The target is a surface-adhesin protein E-like domain-containing protein from Cyanophyceae.

Target sequence: MRLRRLILASITTFFTTLPAAADQWVFVARDHNDIDYYVDPEFVERRHNTVWFWQMSVFPEPDEQGLLARKTYSAMICPLRAWRPVAIARFNVQGELITRTQLSNDEPLQFFTSGSVGEAIWKLVCQTEDFS

Starting nanobody, numbered sequentially along the chain: QVKLEESGGGLVQAGRSLRLSCAASEHLSDFDIIGWFRQAPGKERESVAVIQVFGGIISYADSVKGRFTISRDNAKKTLYLQMNSLKPEDTAVYYCAAFSYSDGQRLSWGQGTQVTVSS

This is the structural model for those sequences.
Amino acid sequence: MRLRRLILASITTFFTTLPAAADQWVFVARDHNDIDYYVDPEFVERRHNTVWFWQMSVFPEPDEQGLLARKTYSAMICPLRAWRPVAIARFNVQGELITRTQLSNDEPLQFFTSGSVGEAIWKLVCQTEDFS
Amino acid sequence: QVKLEESGGGLVQAGRSLRLSCAASEHLSDFDIIGWFRQAPGKERESVAVIQVFGGIISYADSVKGRFTISRDNAKKTLYLQMNSLKPEDTAVYYCAAFSYSDGQRLSWGQGTQVTVSS
Repeated sequence: MRLRRLILASITTFFTTLPAAADQWVFVARDHNDIDYYVDPEFVERRHNTVWFWQMSVFPEPDEQGLLARKTYSAMICPLRAWRPVAIARFNVQGELITRTQLSNDEPLQFFTSGSVGEAIWKLVCQTEDFS
Repeated sequence: QVKLEESGGGLVQAGRSLRLSCAASEHLSDFDIIGWFRQAPGKERESVAVIQVFGGIISYADSVKGRFTISRDNAKKTLYLQMNSLKPEDTAVYYCAAFSYSDGQRLSWGQGTQVTVSS
């Protein structure tokens, strides 16, 4: 229920289609800070070498503003092993939207190294055989 | 199909500098992303430094921040990588690449230039 509500609130702002159920999130990894990372395998759009998709970070404890989960609409340029956020939505423990931010096309690209969470996400969303 | 040709690689002692050049057959402003990538033996190709041409946004890998500088000369159609304070772990084949979202997302790679850093 709460994840579906969060997803629907994000859709109206970003003109994206999200999965209807929370169990569509695929767990990717937990980092050393106990942050859980998920991706939505039903990517919103794939155009040749670039994938746009939703990812989610779930924090072990809420921060001072109540942030528990962050959903990021991301663009991954698969053969460059580079990505950038396009939009970010932040949610509290009740699943309520705290903030949403539409980022510009000027958002800096970010890289990842072997063995990182970023590489695990890349392997899942890029399906490397499709981009060689 | 843009042609990209790297030069400036070689054998260099740790702590020294090299400058790589990449000559392009088209104007660099025709692309959305241009940059330098590297691949060490037995490892995946990794991003080193890129320019997002619109807006002039530059991004570096954490491992090279403060040591490497990407730049370009649009008139000469040339991309540069200034590599200072070189370390043995910088040893790799360095590639330049140009990427455009338009016309079915063109992506071109150079042939690569070897950089070897000895201790």

All structures and binding effects here are computed, and would need experiments to confirm them.

Trial 1 is Q52->Y + S59->M, in the binder's CDR2. Q52 hydrogen-bonds to the target backbone at E107 and L109, while S59 bonds to the backbone of target L109 and rests against F111. The pair is predicted to weaken binding. The pose shifts: Y52 lies against target P108 and keeps the L109 bond but not the E107 bond, and M59 only grazes L109. Lost hydrogen bonds are a plausible cost, though neither mutation can be singled out.

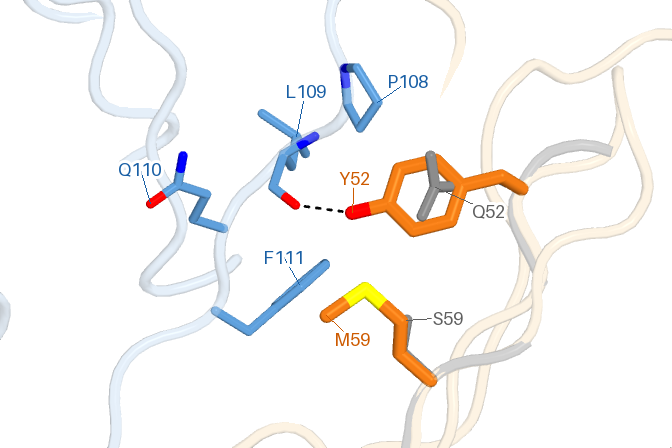
Q52->Y + S59->M beside target P108, L109, Q110 and F111, with old side chains gray, new ones orange and target residues blue. Here and below, any dashes link polar atoms that lie close in one sampled model; the description keeps to bonds found in a majority of the models.

Trial 2 makes I34->V + G56->D, in CDR1 and CDR2, where neither original residue steadily touches the target. Predicted binding is improved, and both mutations enter the running best. V34 and D56 make no lasting contact either, so the contacts do not explain the gain.

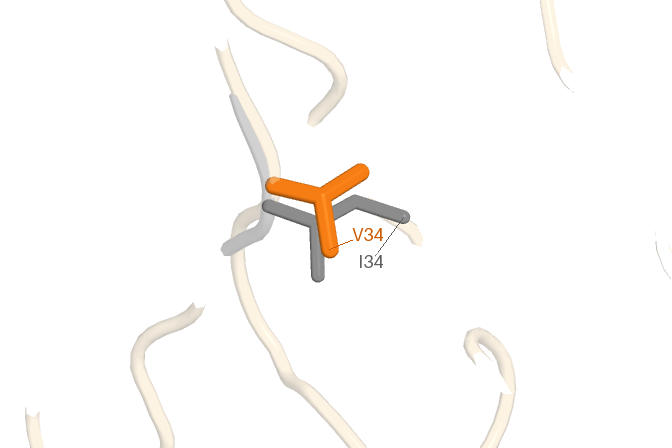
I34->V, with no target residue near enough to draw.

Trial 3 combines Q52->N + F99->M. Q52 bonds to the target's E107–L109 loop, and F99, in CDR3, sits against target I77 and L80. The combination is computed to be strongly unfavorable. No reliable pose emerges, so the new contacts are unknown. The shorter asparagine may fall short of the backbone, or methionine may replace the aromatic ring poorly.

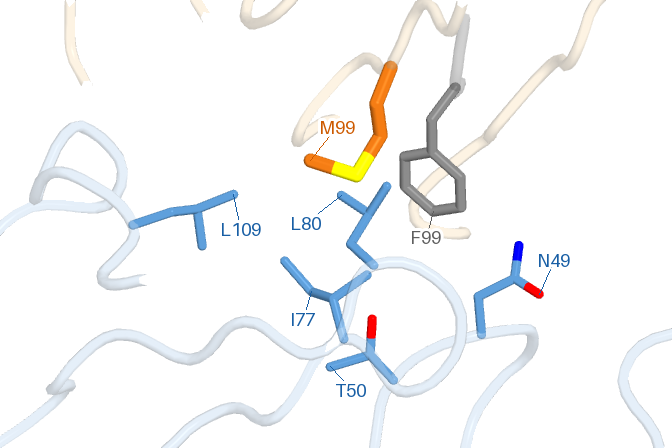
F99->M with target N49, T50, I77, L80 and L109.

Trial 4 is V50->T + S59->I. Both CDR2 residues touch target F111, and S59 also bonds to the L109 backbone. Predicted binding is greatly reduced. T50 still meets target F111, but I59 merely brushes L109, and binder S47 and Q52 lose their bonds to target L80 and E107, respectively. A branched hydrocarbon in place of serine may unsettle these neighbors, although the more polar T50 could contribute.

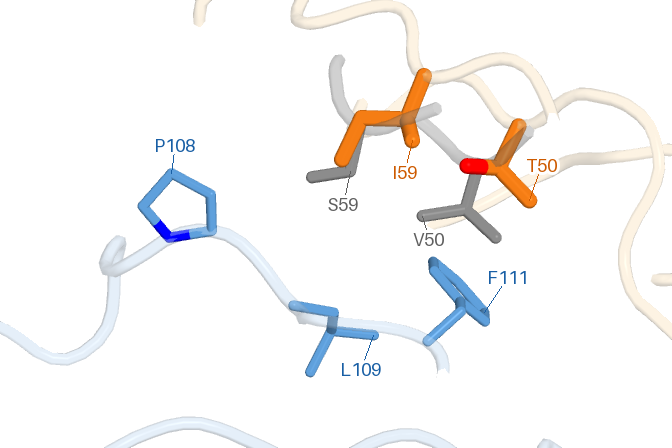
V50->T + S59->I beside target P108, L109 and F111.

Trial 5, S59->G, removes the side chain that bonds to target L109 and touches F111. This is predicted to diminish binding sharply. G59 has no stable contact, and the other contacts are unchanged. With no added bulk to blame, the serine's own interactions appear to matter, though glycine's flexibility may also cost something.

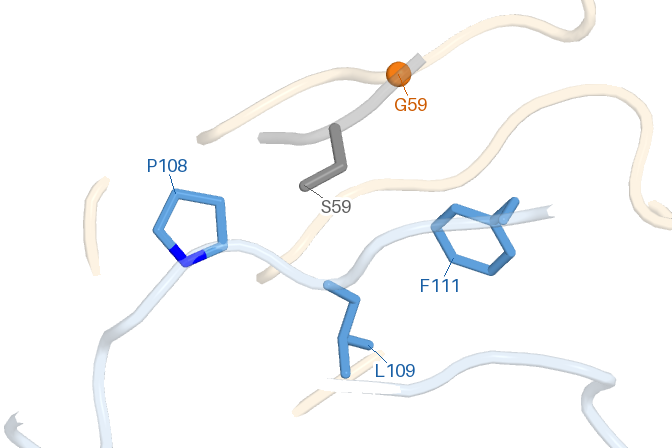
S59->G beside target P108, L109 and F111.

Trial 6 pairs I33->V + S59->I. In CDR1, I33 spans target L80 and L109, while S59 engages target L109 and F111. The mutations are predicted to weaken binding. V33 reaches only L109, and I59 touches F111 without a hydrogen bond. Binder S47 also loses its bond to target L80, and binder I57 leaves target D106. The missing hydroxyl is again a likely factor, alongside the shorter side chain at 33.

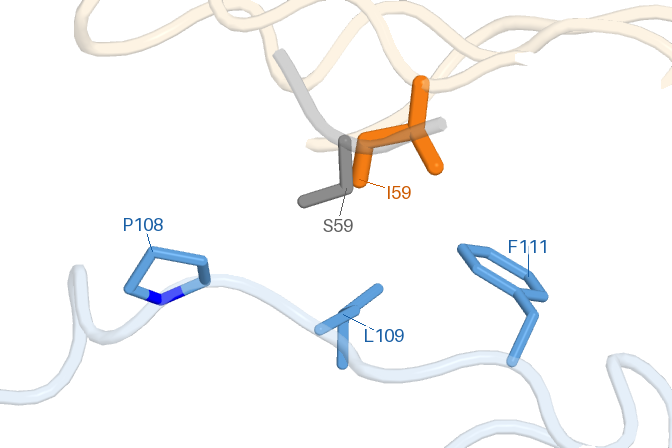
S59->I near target P108, L109 and F111.

Trial 7 introduces G104->D + Q105->D in CDR3. G104 skims target H48, and Q105 hydrogen-bonds to target R47, N49 and T50. The pair is predicted to strengthen binding and joins the running best. D105 keeps bonds to N49 and T50 and forms a salt bridge with R47, while D104 only skims H48. A carboxylate plausibly suits this loop's arginine and backbone NH groups, but neither mutation is tested alone here.

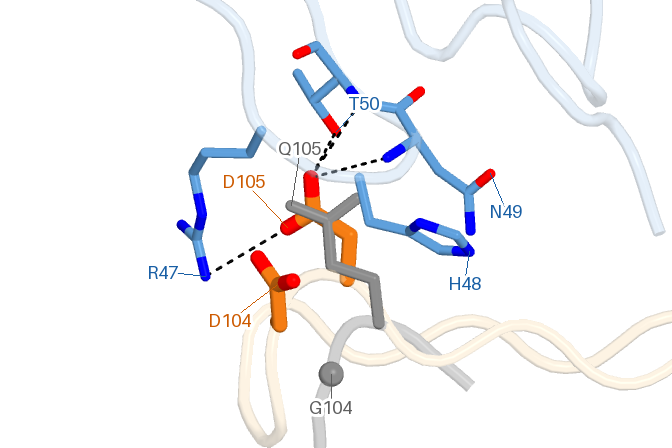
G104->D + Q105->D against target R47, H48, N49 and T50.

Trial 8 is Y101->E, replacing a CDR3 tyrosine that touches target I77 and bonds through its backbone to R47. Predicted binding is essentially unchanged, so the running best keeps Y101. E101 lies against target W52 instead, and binder D105 loses its bonds to target T50. The gain and the losses may roughly cancel.

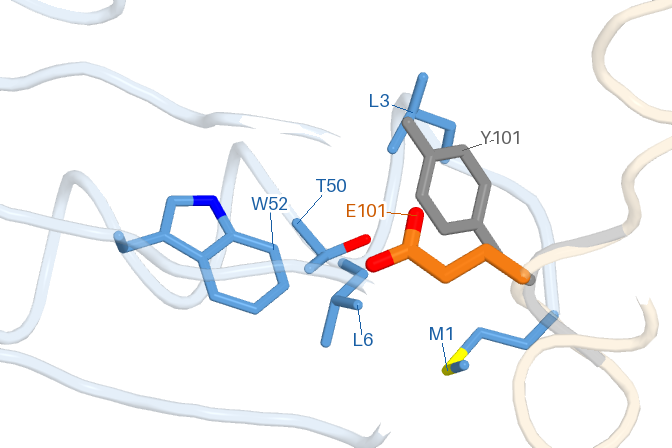
Y101->E with target M1, L3, L6, T50 and W52.

Trial 9 makes I57->K + F99->T. In CDR2, I57 leans on target D106 and P108, while F99 covers target I77 and L80. The change is computed to be unfavorable. K57 retains only P108, and T99 trades the hydrophobic contacts for a hydrogen bond to target N49, as binder D105 loses some of its hold on target N49 and T50. Reduced nonpolar contact at either position could be responsible.

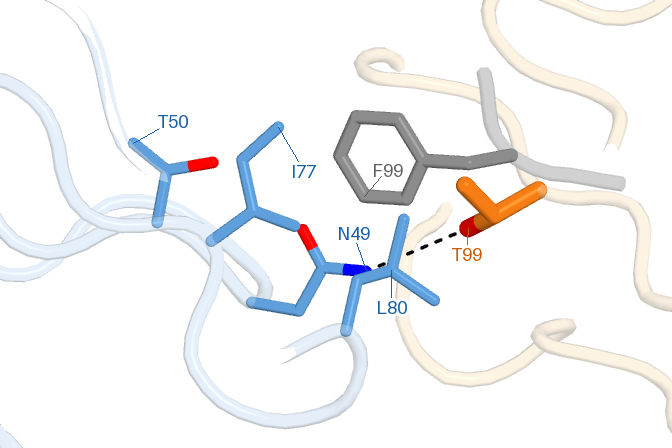
F99->T among target N49, T50, I77 and L80.

Trial 10 is S59->N + D105->E. S59 bonds to the backbone of target L109, and D105 pairs with target R47 and bonds to N49 and T50. The net effect is computed to be about neutral, and the pair is not kept. N59 touches target F111 but lacks the L109 bond, and binder S47 loses its bond to target L80. E105 gives up the salt bridge and reaches the backbone of target H48. Both mutations may be harmless, or their effects may offset each other.

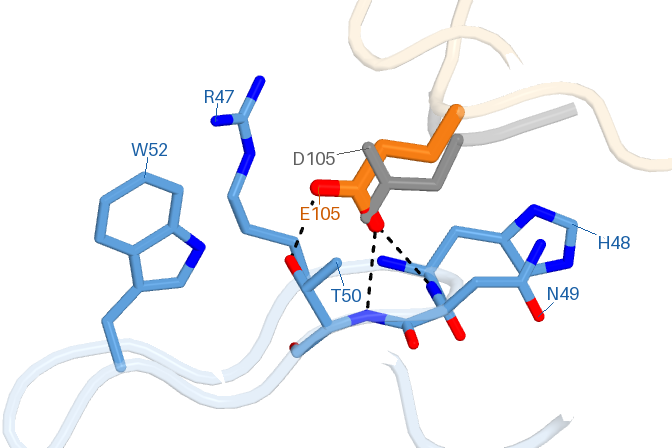
D105->E with target R47, H48, N49, T50 and W52.

Trial 11 applies D105->E alone, lengthening the acid that pairs with target R47. It is predicted to boost binding and is carried into the running best. E105 bonds to the target backbone at H48, N49 and T50 and to the T50 side chain, while binder D104 settles against target H48. The salt bridge is gone, so a better fit to the loop backbone seems the likelier benefit. By comparison, S59->N probably cancels this gain in trial 10.

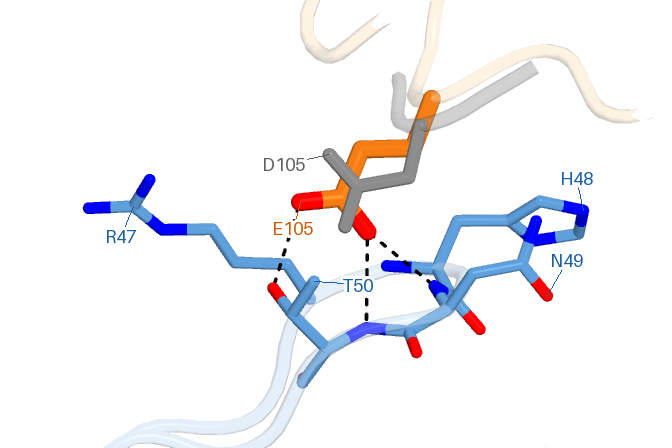
D105->E against target R47, H48, N49 and T50.

Trial 12 tests Y101->L. In the running best, Y101 makes only glancing contact with target T50, I77 and R84. Predicted binding is reduced by a large margin. L101 just grazes T50, while binder V50 and D104 lose touch with target L109 and H48, respectively. The effect may be indirect: glutamate is tolerated here in trial 8, and the local contacts do not explain so large a drop.

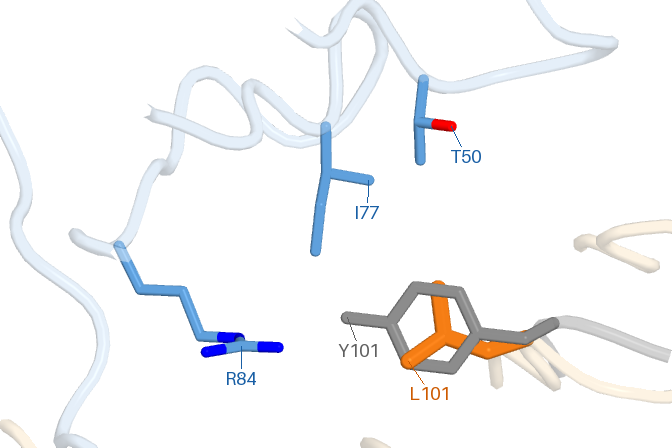
Y101->L near target T50, I77 and R84.

Trial 13, V50->I, enlarges a side chain nestled against target L109 and F111. The mutation is predicted to weaken binding. I50 keeps the same partners, and the only contact lost is between binder E105 and target T50. Space may be tight here, but the contacts give no clear explanation.

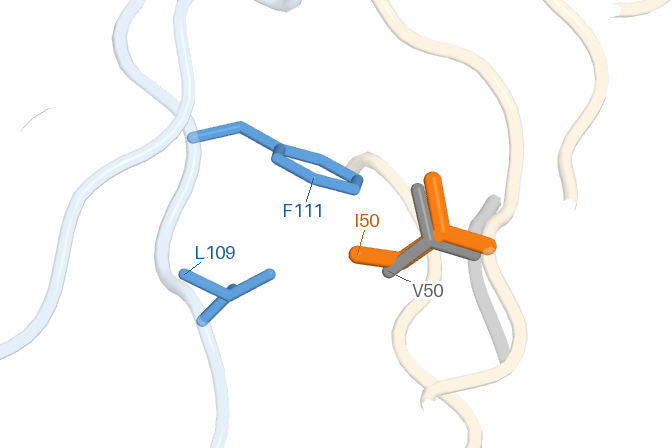
V50->I against target L109 and F111.

Trial 14 is F99->Q, at the ring that covers target I77 and L80. It is computed to be highly unfavorable. Q99 leaves both and bonds to target N49, as T99 does in trial 9. Nearby, binder E105 loses its contact with target R47 and its bond to H48. A hydrogen bond apparently cannot make up for uncovering this hydrophobic patch.

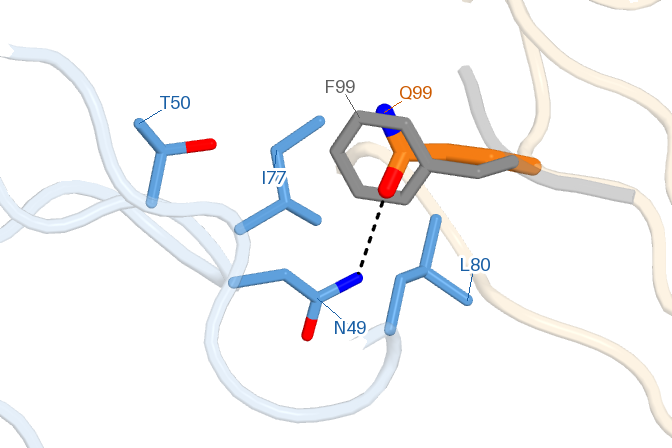
F99->Q among target N49, T50, I77 and L80.

Trial 15 joins I33->T + E105->N. I33 rests on target L109, and E105 grips the target's H48–T50 backbone. Together they are predicted to diminish binding greatly. T33 hardly reaches L109. N105 keeps a bond to the target T50 side chain and one from its own backbone to N49, but loses the rest of that grip, and binder S47 and S59 lose bonds too. Both new side chains are shorter, and either could loosen the interface.

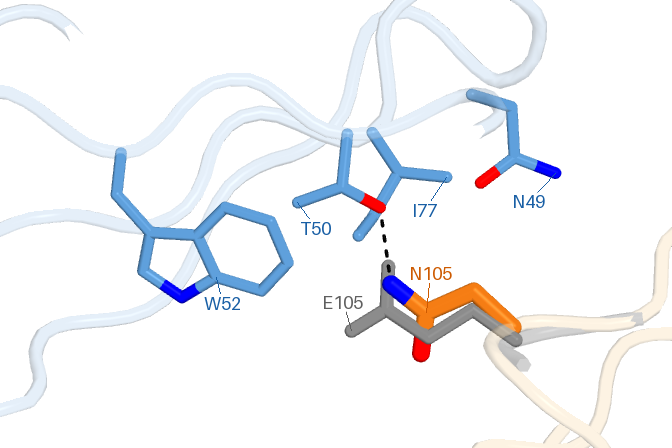
E105->N with target N49, T50, W52 and I77.

Trial 16 makes D104->S, where the aspartate lies against target H48. Predicted binding is reduced. S104 finds no steady partner, and neighboring E105 loses hydrogen bonds with target H48 and N49. This suggests that D104 helps hold E105 in position.

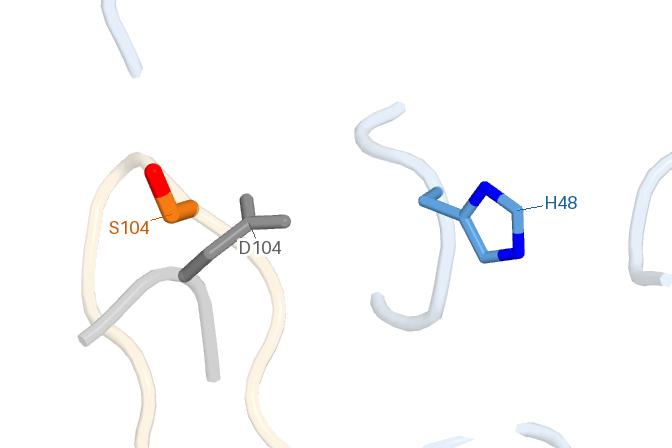
D104->S beside target H48.

Trial 17, D104->L, replaces the same partner of target H48 with a nonpolar residue of similar shape. This is predicted to weaken binding severely. L104 makes no lasting contact, and binder E105 loses bonds with target N49 and T50. Shape alone seems insufficient, and a leucine left without a partner may cost more than a serine.

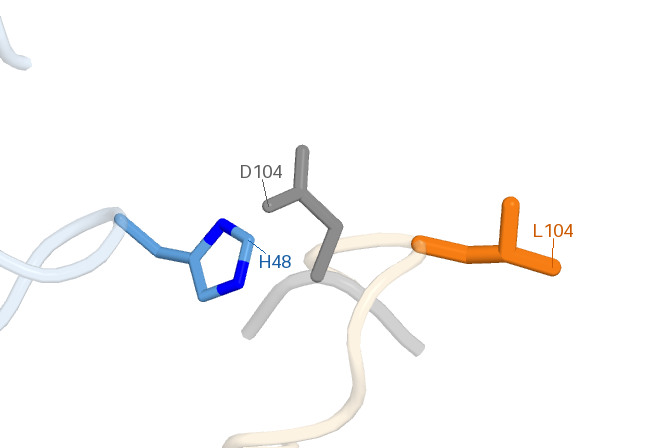
D104->L beside target H48.

Trial 18 is I33->Q, at the CDR1 residue resting on target L109. The mutation is computed to be very unfavorable. The binder can no longer be placed with confidence, so no new contacts can be described. A polar amide probably suits the leucine surface poorly.

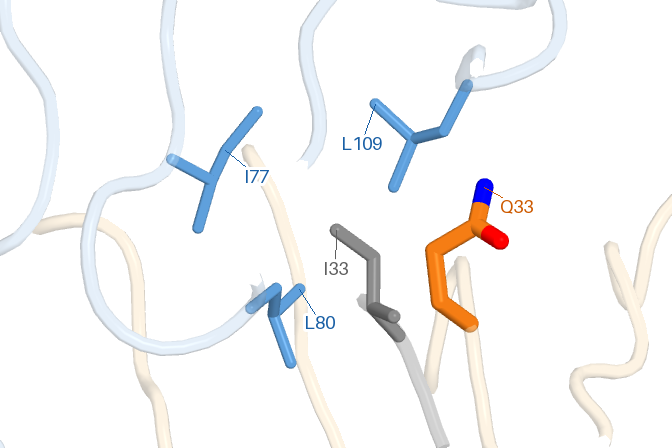
I33->Q with target I77, L80 and L109.

The overall best design comes from trial 11 and carries I34->V + G56->D + G104->D + Q105->E. Its interface is modelled with confidence, and its predicted binding is greatly improved over the start.

Final sequence: QVKLEESGGGLVQAGRSLRLSCAASEHLSDFDIVGWFRQAPGKERESVAVIQVFGDIISYADSVKGRFTISRDNAKKTLYLQMNSLKPEDTAVYYCAAFSYSDDERLSWGQGTQVTVSS

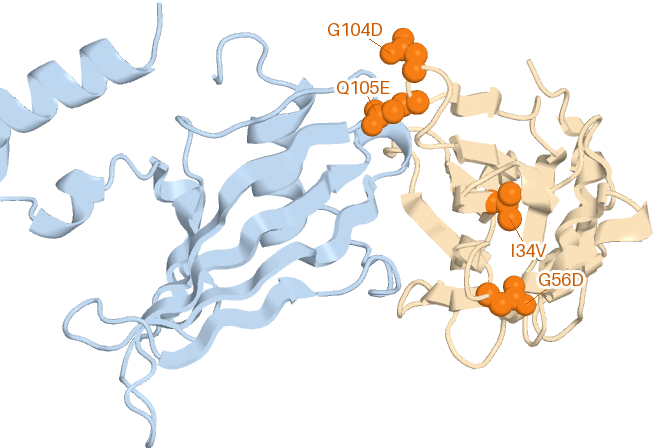
The final complex, with the target pale blue, the binder pale orange and side chains that differ from the start as orange spheres.

At the target's R47–T50 segment, the predictions favor acidic residues in the binder's CDR3: glutamate at 105 to reach the backbone and the T50 hydroxyl, and aspartate at 104 against target H48. At target I77, P79 and L80, they favor hydrophobic cover, especially from binder F99. Binder F37, L107 and W109 also line this patch, though none is varied. Along target D106–F111, they favor a small hydroxyl at binder 59 and nonpolar I33 and V50. Binder Q52 and I57 add backbone hydrogen bonds and packing there, but are changed only alongside other mutations. Binder V34 and D56 are favored as a pair, with no contact to explain why.

The predictions argue against polar replacements at binder 33 and 99, extra bulk at 50, losing the serine at 59, leucine at 101, and serine or leucine at 104.